The starting design was a 123-residue nanobody set against a largely helical face of an HPr domain-containing protein from Cellvibrionales. All structures and binding outcomes described here were computed, not measured.

Target sequence: MIKREVIIENKLGLHARAATKLARLASRYNSRAQVYKDDKSADVKSIISLLILEARCGTSLTFEFTGNDEEIVAMEVQRLVADKFGEDS

Starting nanobody: QVQLQESGGGLVQPGGSLRLSCAASGFTSNVVAMSWVRQAPGEGREWVSDILGRDGVTFYADSVKGRFTIARDNVKNTLYLLMDSLKSDDTAVYYCVRVDEDDDDPDVANVHWGQGTQVTVSS

Folding the sequences together gives this model.
Amino acid sequence: MIKREVIIENKLGLHARAATKLARLASRYNSRAQVYKDDKSADVKSIISLLILEARCGTSLTFEFTGNDEEIVAMEVQRLVADKFGEDS
Amino acid sequence: QVQLQESGGGLVQPGGSLRLSCAASGFTSNVVAMSWVRQAPGEGREWVSDILGRDGVTFYADSVKGRFTIARDNVKNTLYLLMDSLKSDDTAVYYCVRVDEDDDDPDVANVHWGQGTQVTVSS
Repeated sequence: MIKREVIIENKLGLHARAATKLARLASRYNSRAQVYKDDKSADVKSIISLLILEARCGTSLTFEFTGNDEEIVAMEVQRLVADKFGEDS
Repeated sequence: QVQLQESGGGLVQPGGSLRLSCAASGFTSNVVAMSWVRQAPGEGREWVSDILGRDGVTFYADSVKGRFTIARDNVKNTLYLLMDSLKSDDTAVYYCVRVDEDDDDPDVANVHWGQGTQVTVSS
């Protein structure tokens, strides 16, 4: 299992477009993926559960990955978040 | 033009059962997933269950696992939530949610919400 803490940096936060990119990225890998915001959790592969987190810009999220490709998916997710989900701001 | 309409809510005693339905109309895009989300009075929204559009794989929140079943009838274009062993904590408005692919951009999902149906579990 790999844990990674990230901070949401894009202006719009984990809105529909960002959540879609994240869920589709995670879905390409075999590992189970969970994300935590305080007491709330979401399946990273579920767009709707991500949206319900309501993670705005500046929110700290903790990801957990478990599986044979856990290192690769963790790195790709960190990269996507650091890239602001491909958004200019 | 597009519409999600929930039905089947009502008042039920603890331990009882209900079946919620969500009729979808006007949608032309490919479905990514359909979901049930609930909101109790004074609470935030809580994800209940997903069913994936492509392969029908289902997911459940821990709070409902083993008690609730999500199912989809592609012919009738209707989503169901079968709720068994209902508890007072299940009292909420239940929303049907549909996620579609955007016709022009595969990185975009379009999210549609129904109006909700009230479920009340009370002794």

Numbering runs sequentially along each chain, not by an antibody scheme. The binder's Ser35, Val97 and Val99 gathered around target Ile48, and its Asp50 hydrogen-bonded to target Ser46. Framework residues Val37 and Trp47 met target Ile52 and Ser49, while CDR3 lay along the target helix bearing Arg17, Thr20, Lys21 and Arg24. Each round's replacements were made in the incumbent, the best design so far, and judged against it.

## Round 1: positions 35 and 97

Changing Ser35 to Ile in CDR1 and Val97 to Tyr in CDR3 was expected to reduce affinity greatly. Both original residues touched target Ile48, and the variant could not be placed reliably. The larger side chains may have crowded that isoleucine, though neither can be blamed individually.

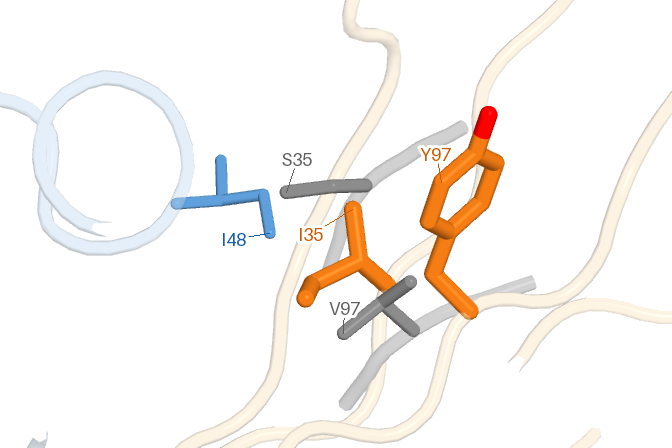
Ser35 to Ile and Val97 to Tyr beside target Ile48, with old side chains gray, new ones orange and target residues blue. Each close-up shows one of several predicted models, with close polar atoms joined by dashes; some don't hold up in repeat predictions, and the text doesn't count them.

## Round 2: positions 32 and 50

With Val32 to Leu in CDR1 and Asp50 to Met in CDR2, the nanobody was predicted to bind far worse. No dependable binding arrangement emerged. Val32 had only grazed target Arg24 and Ile47, so the likelier cause was methionine's inability to reproduce the hydrogen bond from Asp50 to target Ser46.

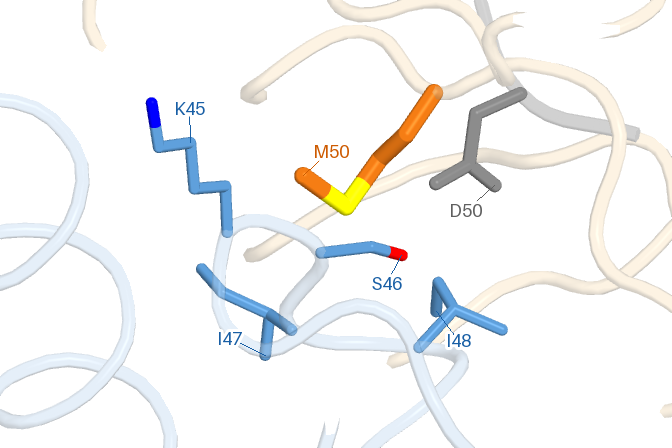
Asp50 to Met, with target Lys45, Ser46, Ile47 and Ile48.

## Round 3: position 109

Ala109 to Tyr, in CDR3, improved the modelled interface greatly and was carried forward. Alanine had reached only target Thr20. Tyrosine lay against target Ala16, Arg17 and Thr20 and hydrogen-bonded to Arg24, suggesting that its ring covered helix surface the methyl group had left open.

Elsewhere, binder Trp47 gained a hydrogen bond to target Ser46 and binder Asp107 settled against target Arg17, while binder Pro106 lost its backbone hydrogen bond to target Arg24.

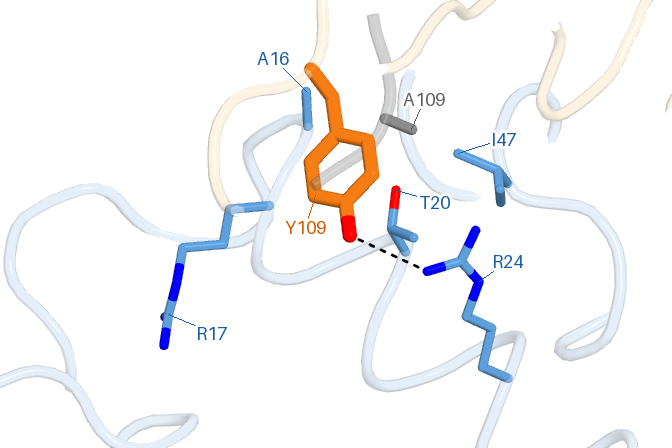
Ala109 to Tyr, with target Ala16, Arg17, Thr20 and Arg24.

## Round 4: position 59

Phe59 to Leu, in CDR2, was expected to enhance affinity, and it joined Tyr109 in the incumbent. Where phenylalanine had merely brushed target Lys45, leucine nestled against both Lys45 and Ser46. A smaller, branched side chain probably fitted this target loop better than a flat ring.

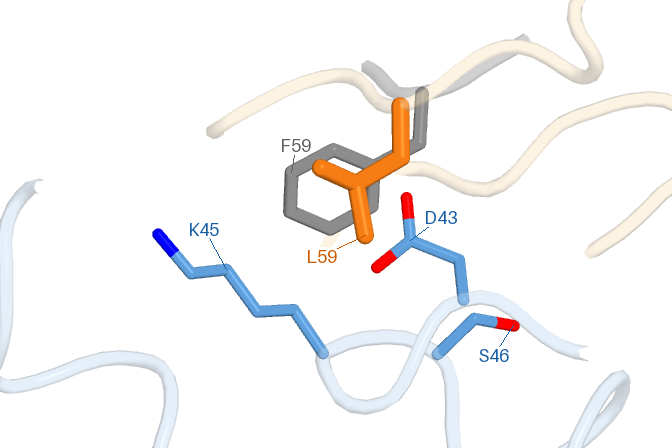
Phe59 to Leu near target Asp43, Lys45 and Ser46.

## Round 5: position 50

The modelled interface deteriorated sharply with Asp50 to Tyr. Aspartate had sat against target Ser46 and hydrogen-bonded to it, whereas the variant had no convincing placement. This lone replacement suggests that the site suited a short polar group and had little room for a ring.

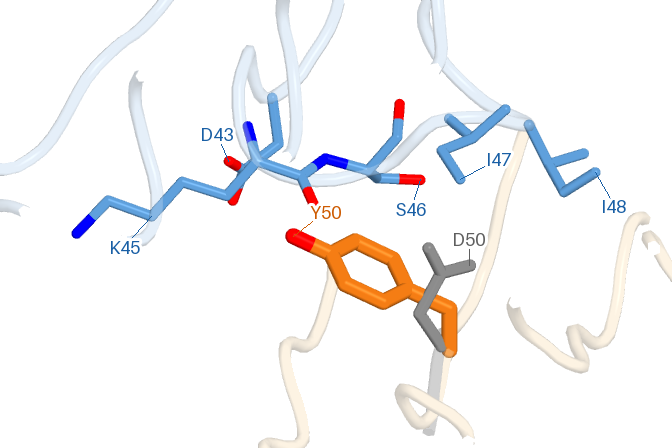
Asp50 to Tyr, overlaid on the earlier design's pose, with target Lys45, Ser46, Ile47 and Ile48.

## Round 6: position 99

A variant carrying Val99 to Thr in CDR3 was predicted to bind worse. Valine had rested on target Ile48, but threonine only skimmed Ile47 and Ile48. The two residues are similar in shape, so putting a hydroxyl against a hydrophobic patch was the probable cost.

Binder Ser35 also lost contact with target Ile48, and binder Glu101 lost its salt bridge to target Arg24. Gains elsewhere, including a bridge from binder Asp105 to target Arg17, apparently did not compensate.

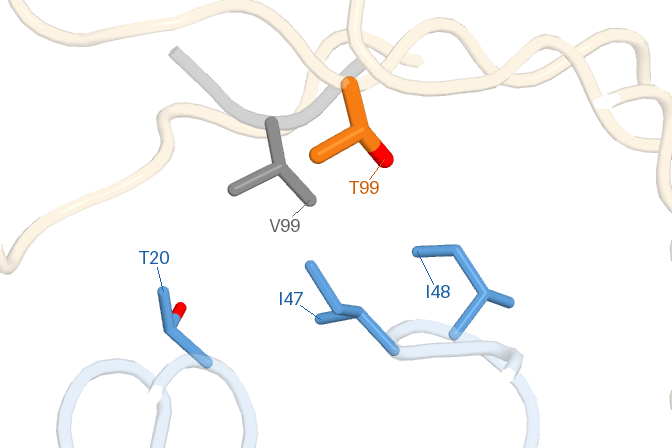
Val99 to Thr, with target Thr20, Ile47 and Ile48.

## Round 7: position 109

Tyr109 to His was expected to reduce affinity. Histidine still touched target Ala16, Arg17 and Thr20 but made no hydrogen bond to Arg24. Salt bridges from binder Glu101 to target Arg24 and from binder Asp107 to target Arg17 also disappeared. The smaller, more polar ring may have supported CDR3 less well against the helix.

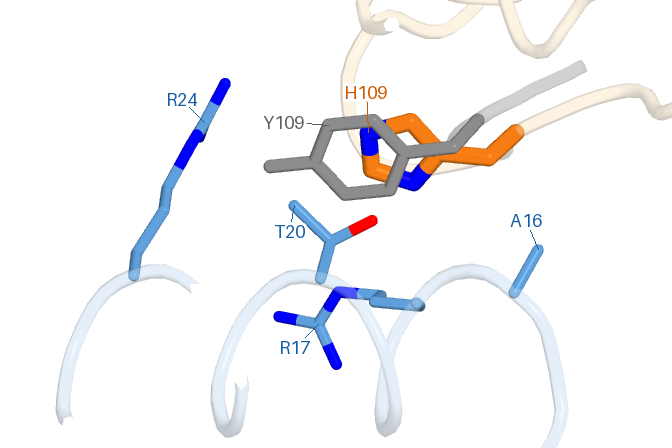
Tyr109 to His beside target Ala16, Arg17, Thr20 and Arg24.

## Round 8: positions 59 and 103

When Leu59 to Phe was paired with Asp103 to Glu in CDR3, the modelled interface deteriorated. Phenylalanine kept contact with target Lys45 but lost Ser46, and neither acid at binder position 103 engaged the target consistently. Undoing round 4 was the simplest explanation.

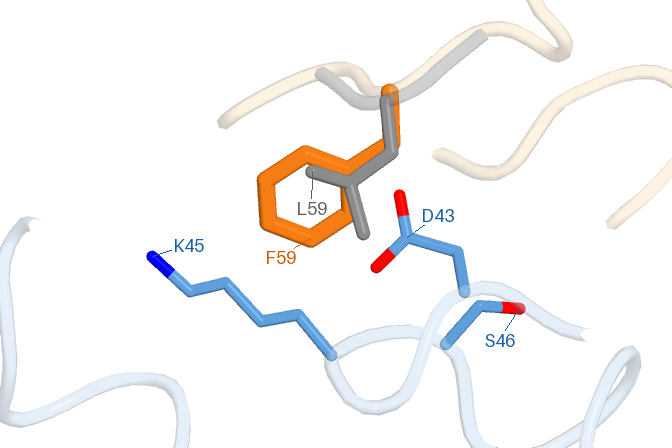
Leu59 to Phe, with target Asp43, Lys45 and Ser46.

## Round 9: positions 54 and 59

Arg54 to Ile plus Leu59 to Phe, both in CDR2, gave a design predicted to bind far worse. Binder Arg54 had been close to target Arg24, so removing it might have relieved repulsion. Yet isoleucine found no lasting contact, phenylalanine again lost target Ser46, and binder Glu101 lost its bridge to Arg24. The drop exceeded that of round 8, hinting that Arg54 contributed something its contacts did not reveal.

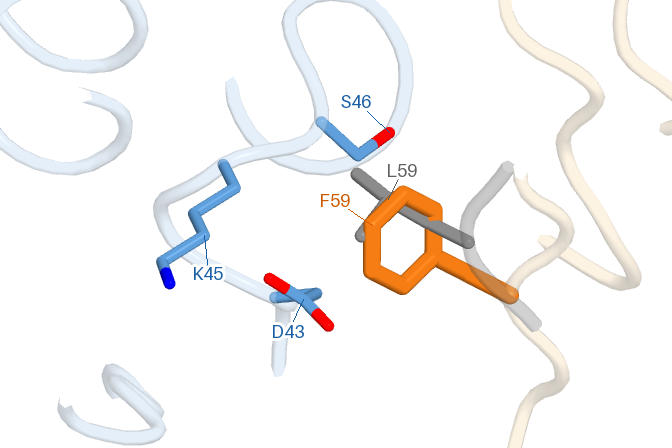
Leu59 to Phe alongside target Asp43, Lys45 and Ser46.

## Round 10: positions 50 and 109

Together, Asp50 to Phe and Tyr109 to Phe were expected to reduce affinity severely. The nanobody's position became too uncertain to assign contacts. Phenylalanine could supply neither Asp50's hydrogen bond to target Ser46 nor Tyr109's to target Arg24, though round 5 made the ring at position 50 the stronger suspect.

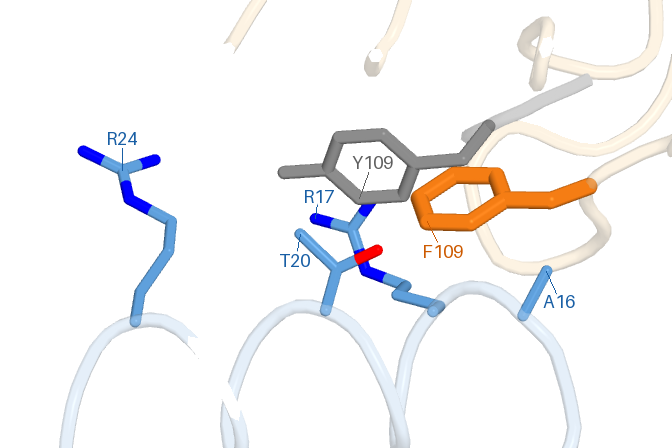
Tyr109 to Phe, with target Ala16, Arg17, Thr20 and Arg24.

## Round 11: position 109

On its own, Tyr109 to Phe left predicted binding about the same, and the incumbent kept tyrosine. Phenylalanine lay against target Arg17, Thr20 and Arg24 without the hydrogen bond. The ring therefore seemed to matter more than the hydroxyl. That pointed to position 50 as the problem in round 10, and suggested that histidine's shortfall involved more than a missing hydrogen bond.

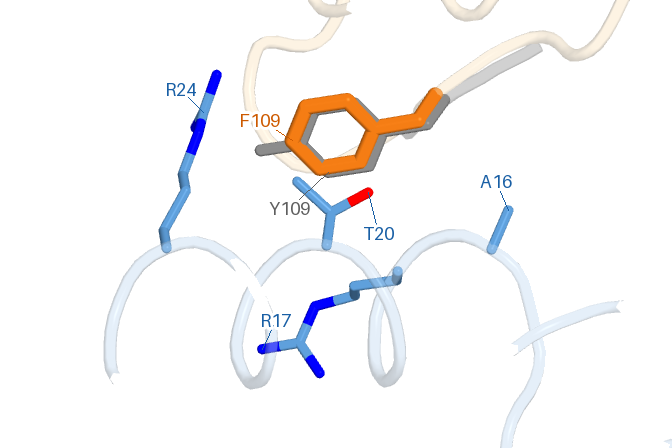
Tyr109 to Phe near target Ala16, Arg17, Thr20 and Arg24.

## Round 12: positions 54 and 59

Combining Arg54 to Ser with Leu59 to Phe made the modelled interface deteriorate greatly. Serine scarcely reached target Arg24, while phenylalanine touched target Ser27 and Lys45 but not Ser46. Again, removing a like-charge pairing brought no rescue, and the contacts did not explain the size of the loss. Arg54 was never replaced alone, so its value remained an inference.

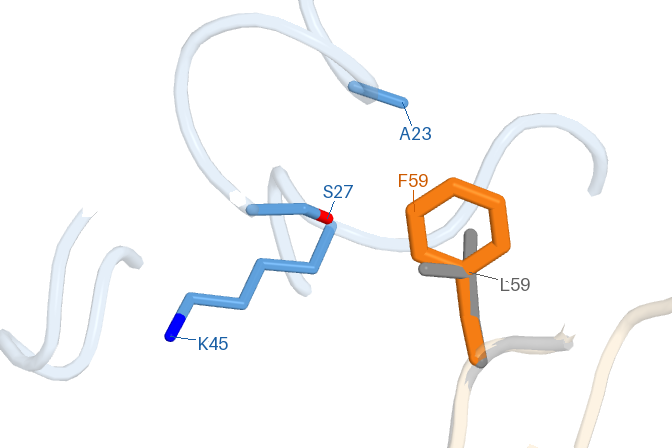
Leu59 to Phe, with the old binder overlaid on the new pose, near target Ala23, Ser27 and Lys45.

## Round 13: position 101

After Glu101 to Leu in CDR3, the nanobody was predicted to bind worse. Glutamate had formed a salt bridge with target Arg24, whereas leucine made no persistent contact. Losing the charge partner for this basic helix was the likely reason.

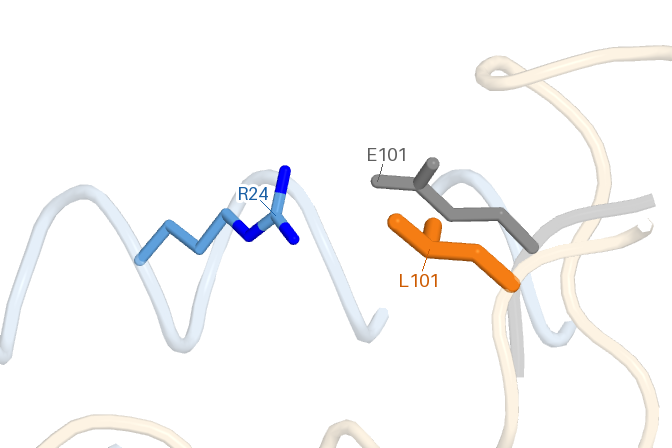
Glu101 to Leu beside target Arg24.

## Round 14: positions 99 and 109

Reduced affinity was expected from Val99 to Trp combined with Tyr109 to Gly. Tryptophan extended beyond target Ile48 to Ala16, Ile47 and Leu51, but glycine gave up tyrosine's hold on the helix. Binder Trp47 also lost its hydrogen bond to target Ser46 and its contact with Ile48. Losing the ring at 109 may have outweighed any gain, though tryptophan's own effect could not be separated.

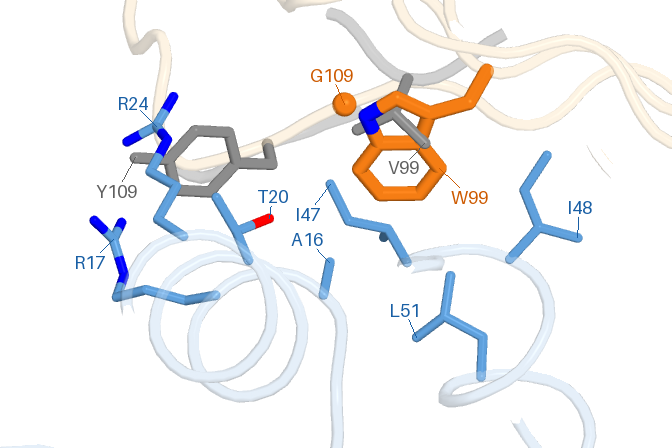
Val99 to Trp and Tyr109 to Gly, with target Ala16, Arg17, Thr20, Arg24, Ile47, Ile48 and Leu51.

## Round 15: positions 52 and 59

The CDR2 pair Leu52 to Arg and Leu59 to Phe yielded a variant predicted to bind much worse. Leu52 had lacked a stable partner, and arginine gained a hydrogen bond to target Ser27, while phenylalanine once more lost target Ser46. These contacts did not account for so large a drop.

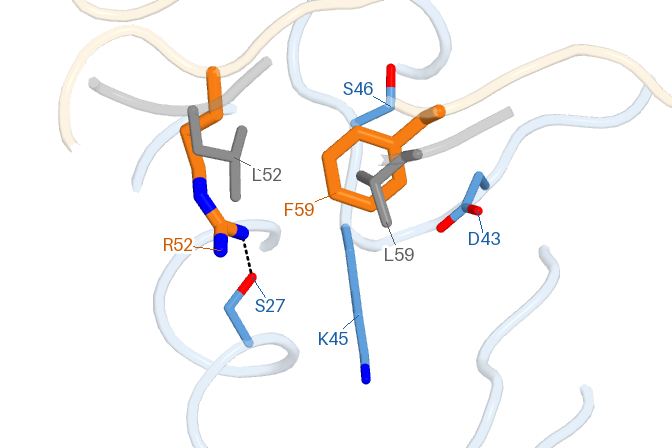
Leu52 to Arg and Leu59 to Phe, with target Ser27, Asp43, Lys45 and Ser46.

## Round 16: positions 33 and 52

With Ala33 to Thr in CDR1 and Leu52 to Lys in CDR2, the modelled interface improved, and both replacements were kept. Threonine fitted against target Ile47, which alanine had hardly reached, and lysine hydrogen-bonded to the backbone of target Lys45. Binder Lys65 also no longer sat near the similarly charged target Arg32. Either replacement could have supplied the gain. Nor did this prove lysine superior to arginine, since round 15 had also carried Phe59.

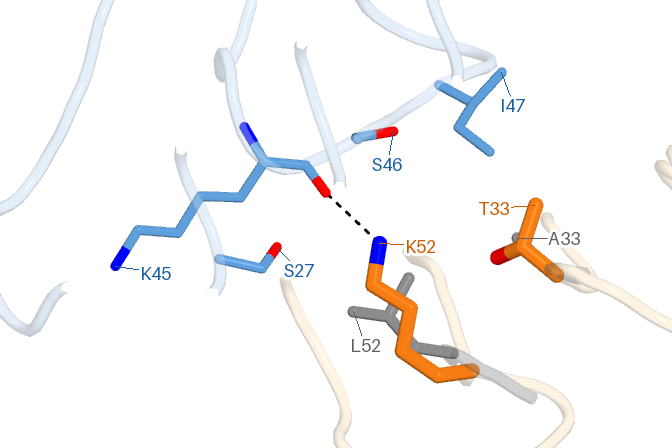
Ala33 to Thr and Leu52 to Lys, with target Ser27, Lys45, Ser46 and Ile47.

## The final design and what the target favors

The best design overall came from round 16. It carried Ala33 to Thr, Leu52 to Lys, Phe59 to Leu and Ala109 to Tyr, and was predicted to bind far better than the start, with a confidently modelled interface.

Final nanobody: QVQLQESGGGLVQPGGSLRLSCAASGFTSNVVTMSWVRQAPGEGREWVSDIKGRDGVTLYADSVKGRFTIARDNVKNTLYLLMDSLKSDDTAVYYCVRVDEDDDDPDVYNVHWGQGTQVTVSS

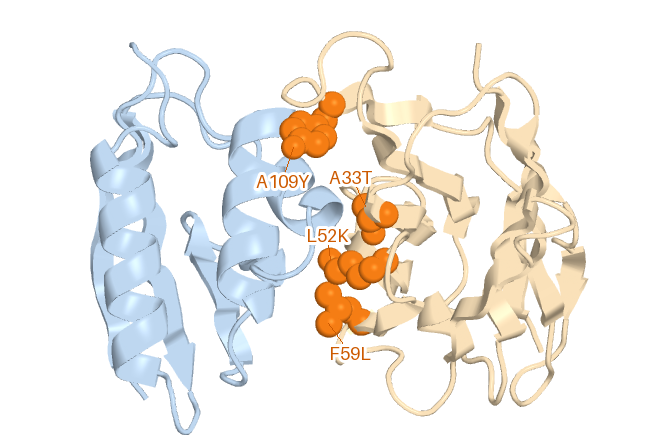
The final complex, with the target pale blue, the binder pale orange and side chains that differ from the start as orange spheres.

Along the target's basic helix, the predictions favor tyrosine or phenylalanine at binder position 109, with acidic neighbors: Glu101 for target Arg24, and Asp107 for target Arg17 and Lys21. Around target Ile48, they favor the binder's compact Ser35, Val97 and Val99. At the target's Lys45 and Ser46 loop, they favor a short hydrogen-bonding aspartate at 50 and leucine at 59, with the Thr33 and Lys52 pair reaching target Ile47 and the loop backbone.

Framework contacts, untested by replacement, completed the interface. Binder Trp47 lay beside that loop, binder Val37 and Arg45 covered target Ile52, and binder Arg45 and Asp62 formed salt bridges with target Glu54 and Arg32, respectively.

In the binder, the predictions argue against bulky residues at 50, enlarging 35 and 97 together, polar threonine at 99, losing the acid at 101, phenylalanine at 59, and histidine or a tiny residue at 109. More tentatively, they favor keeping Arg54, even though it sat near a target arginine.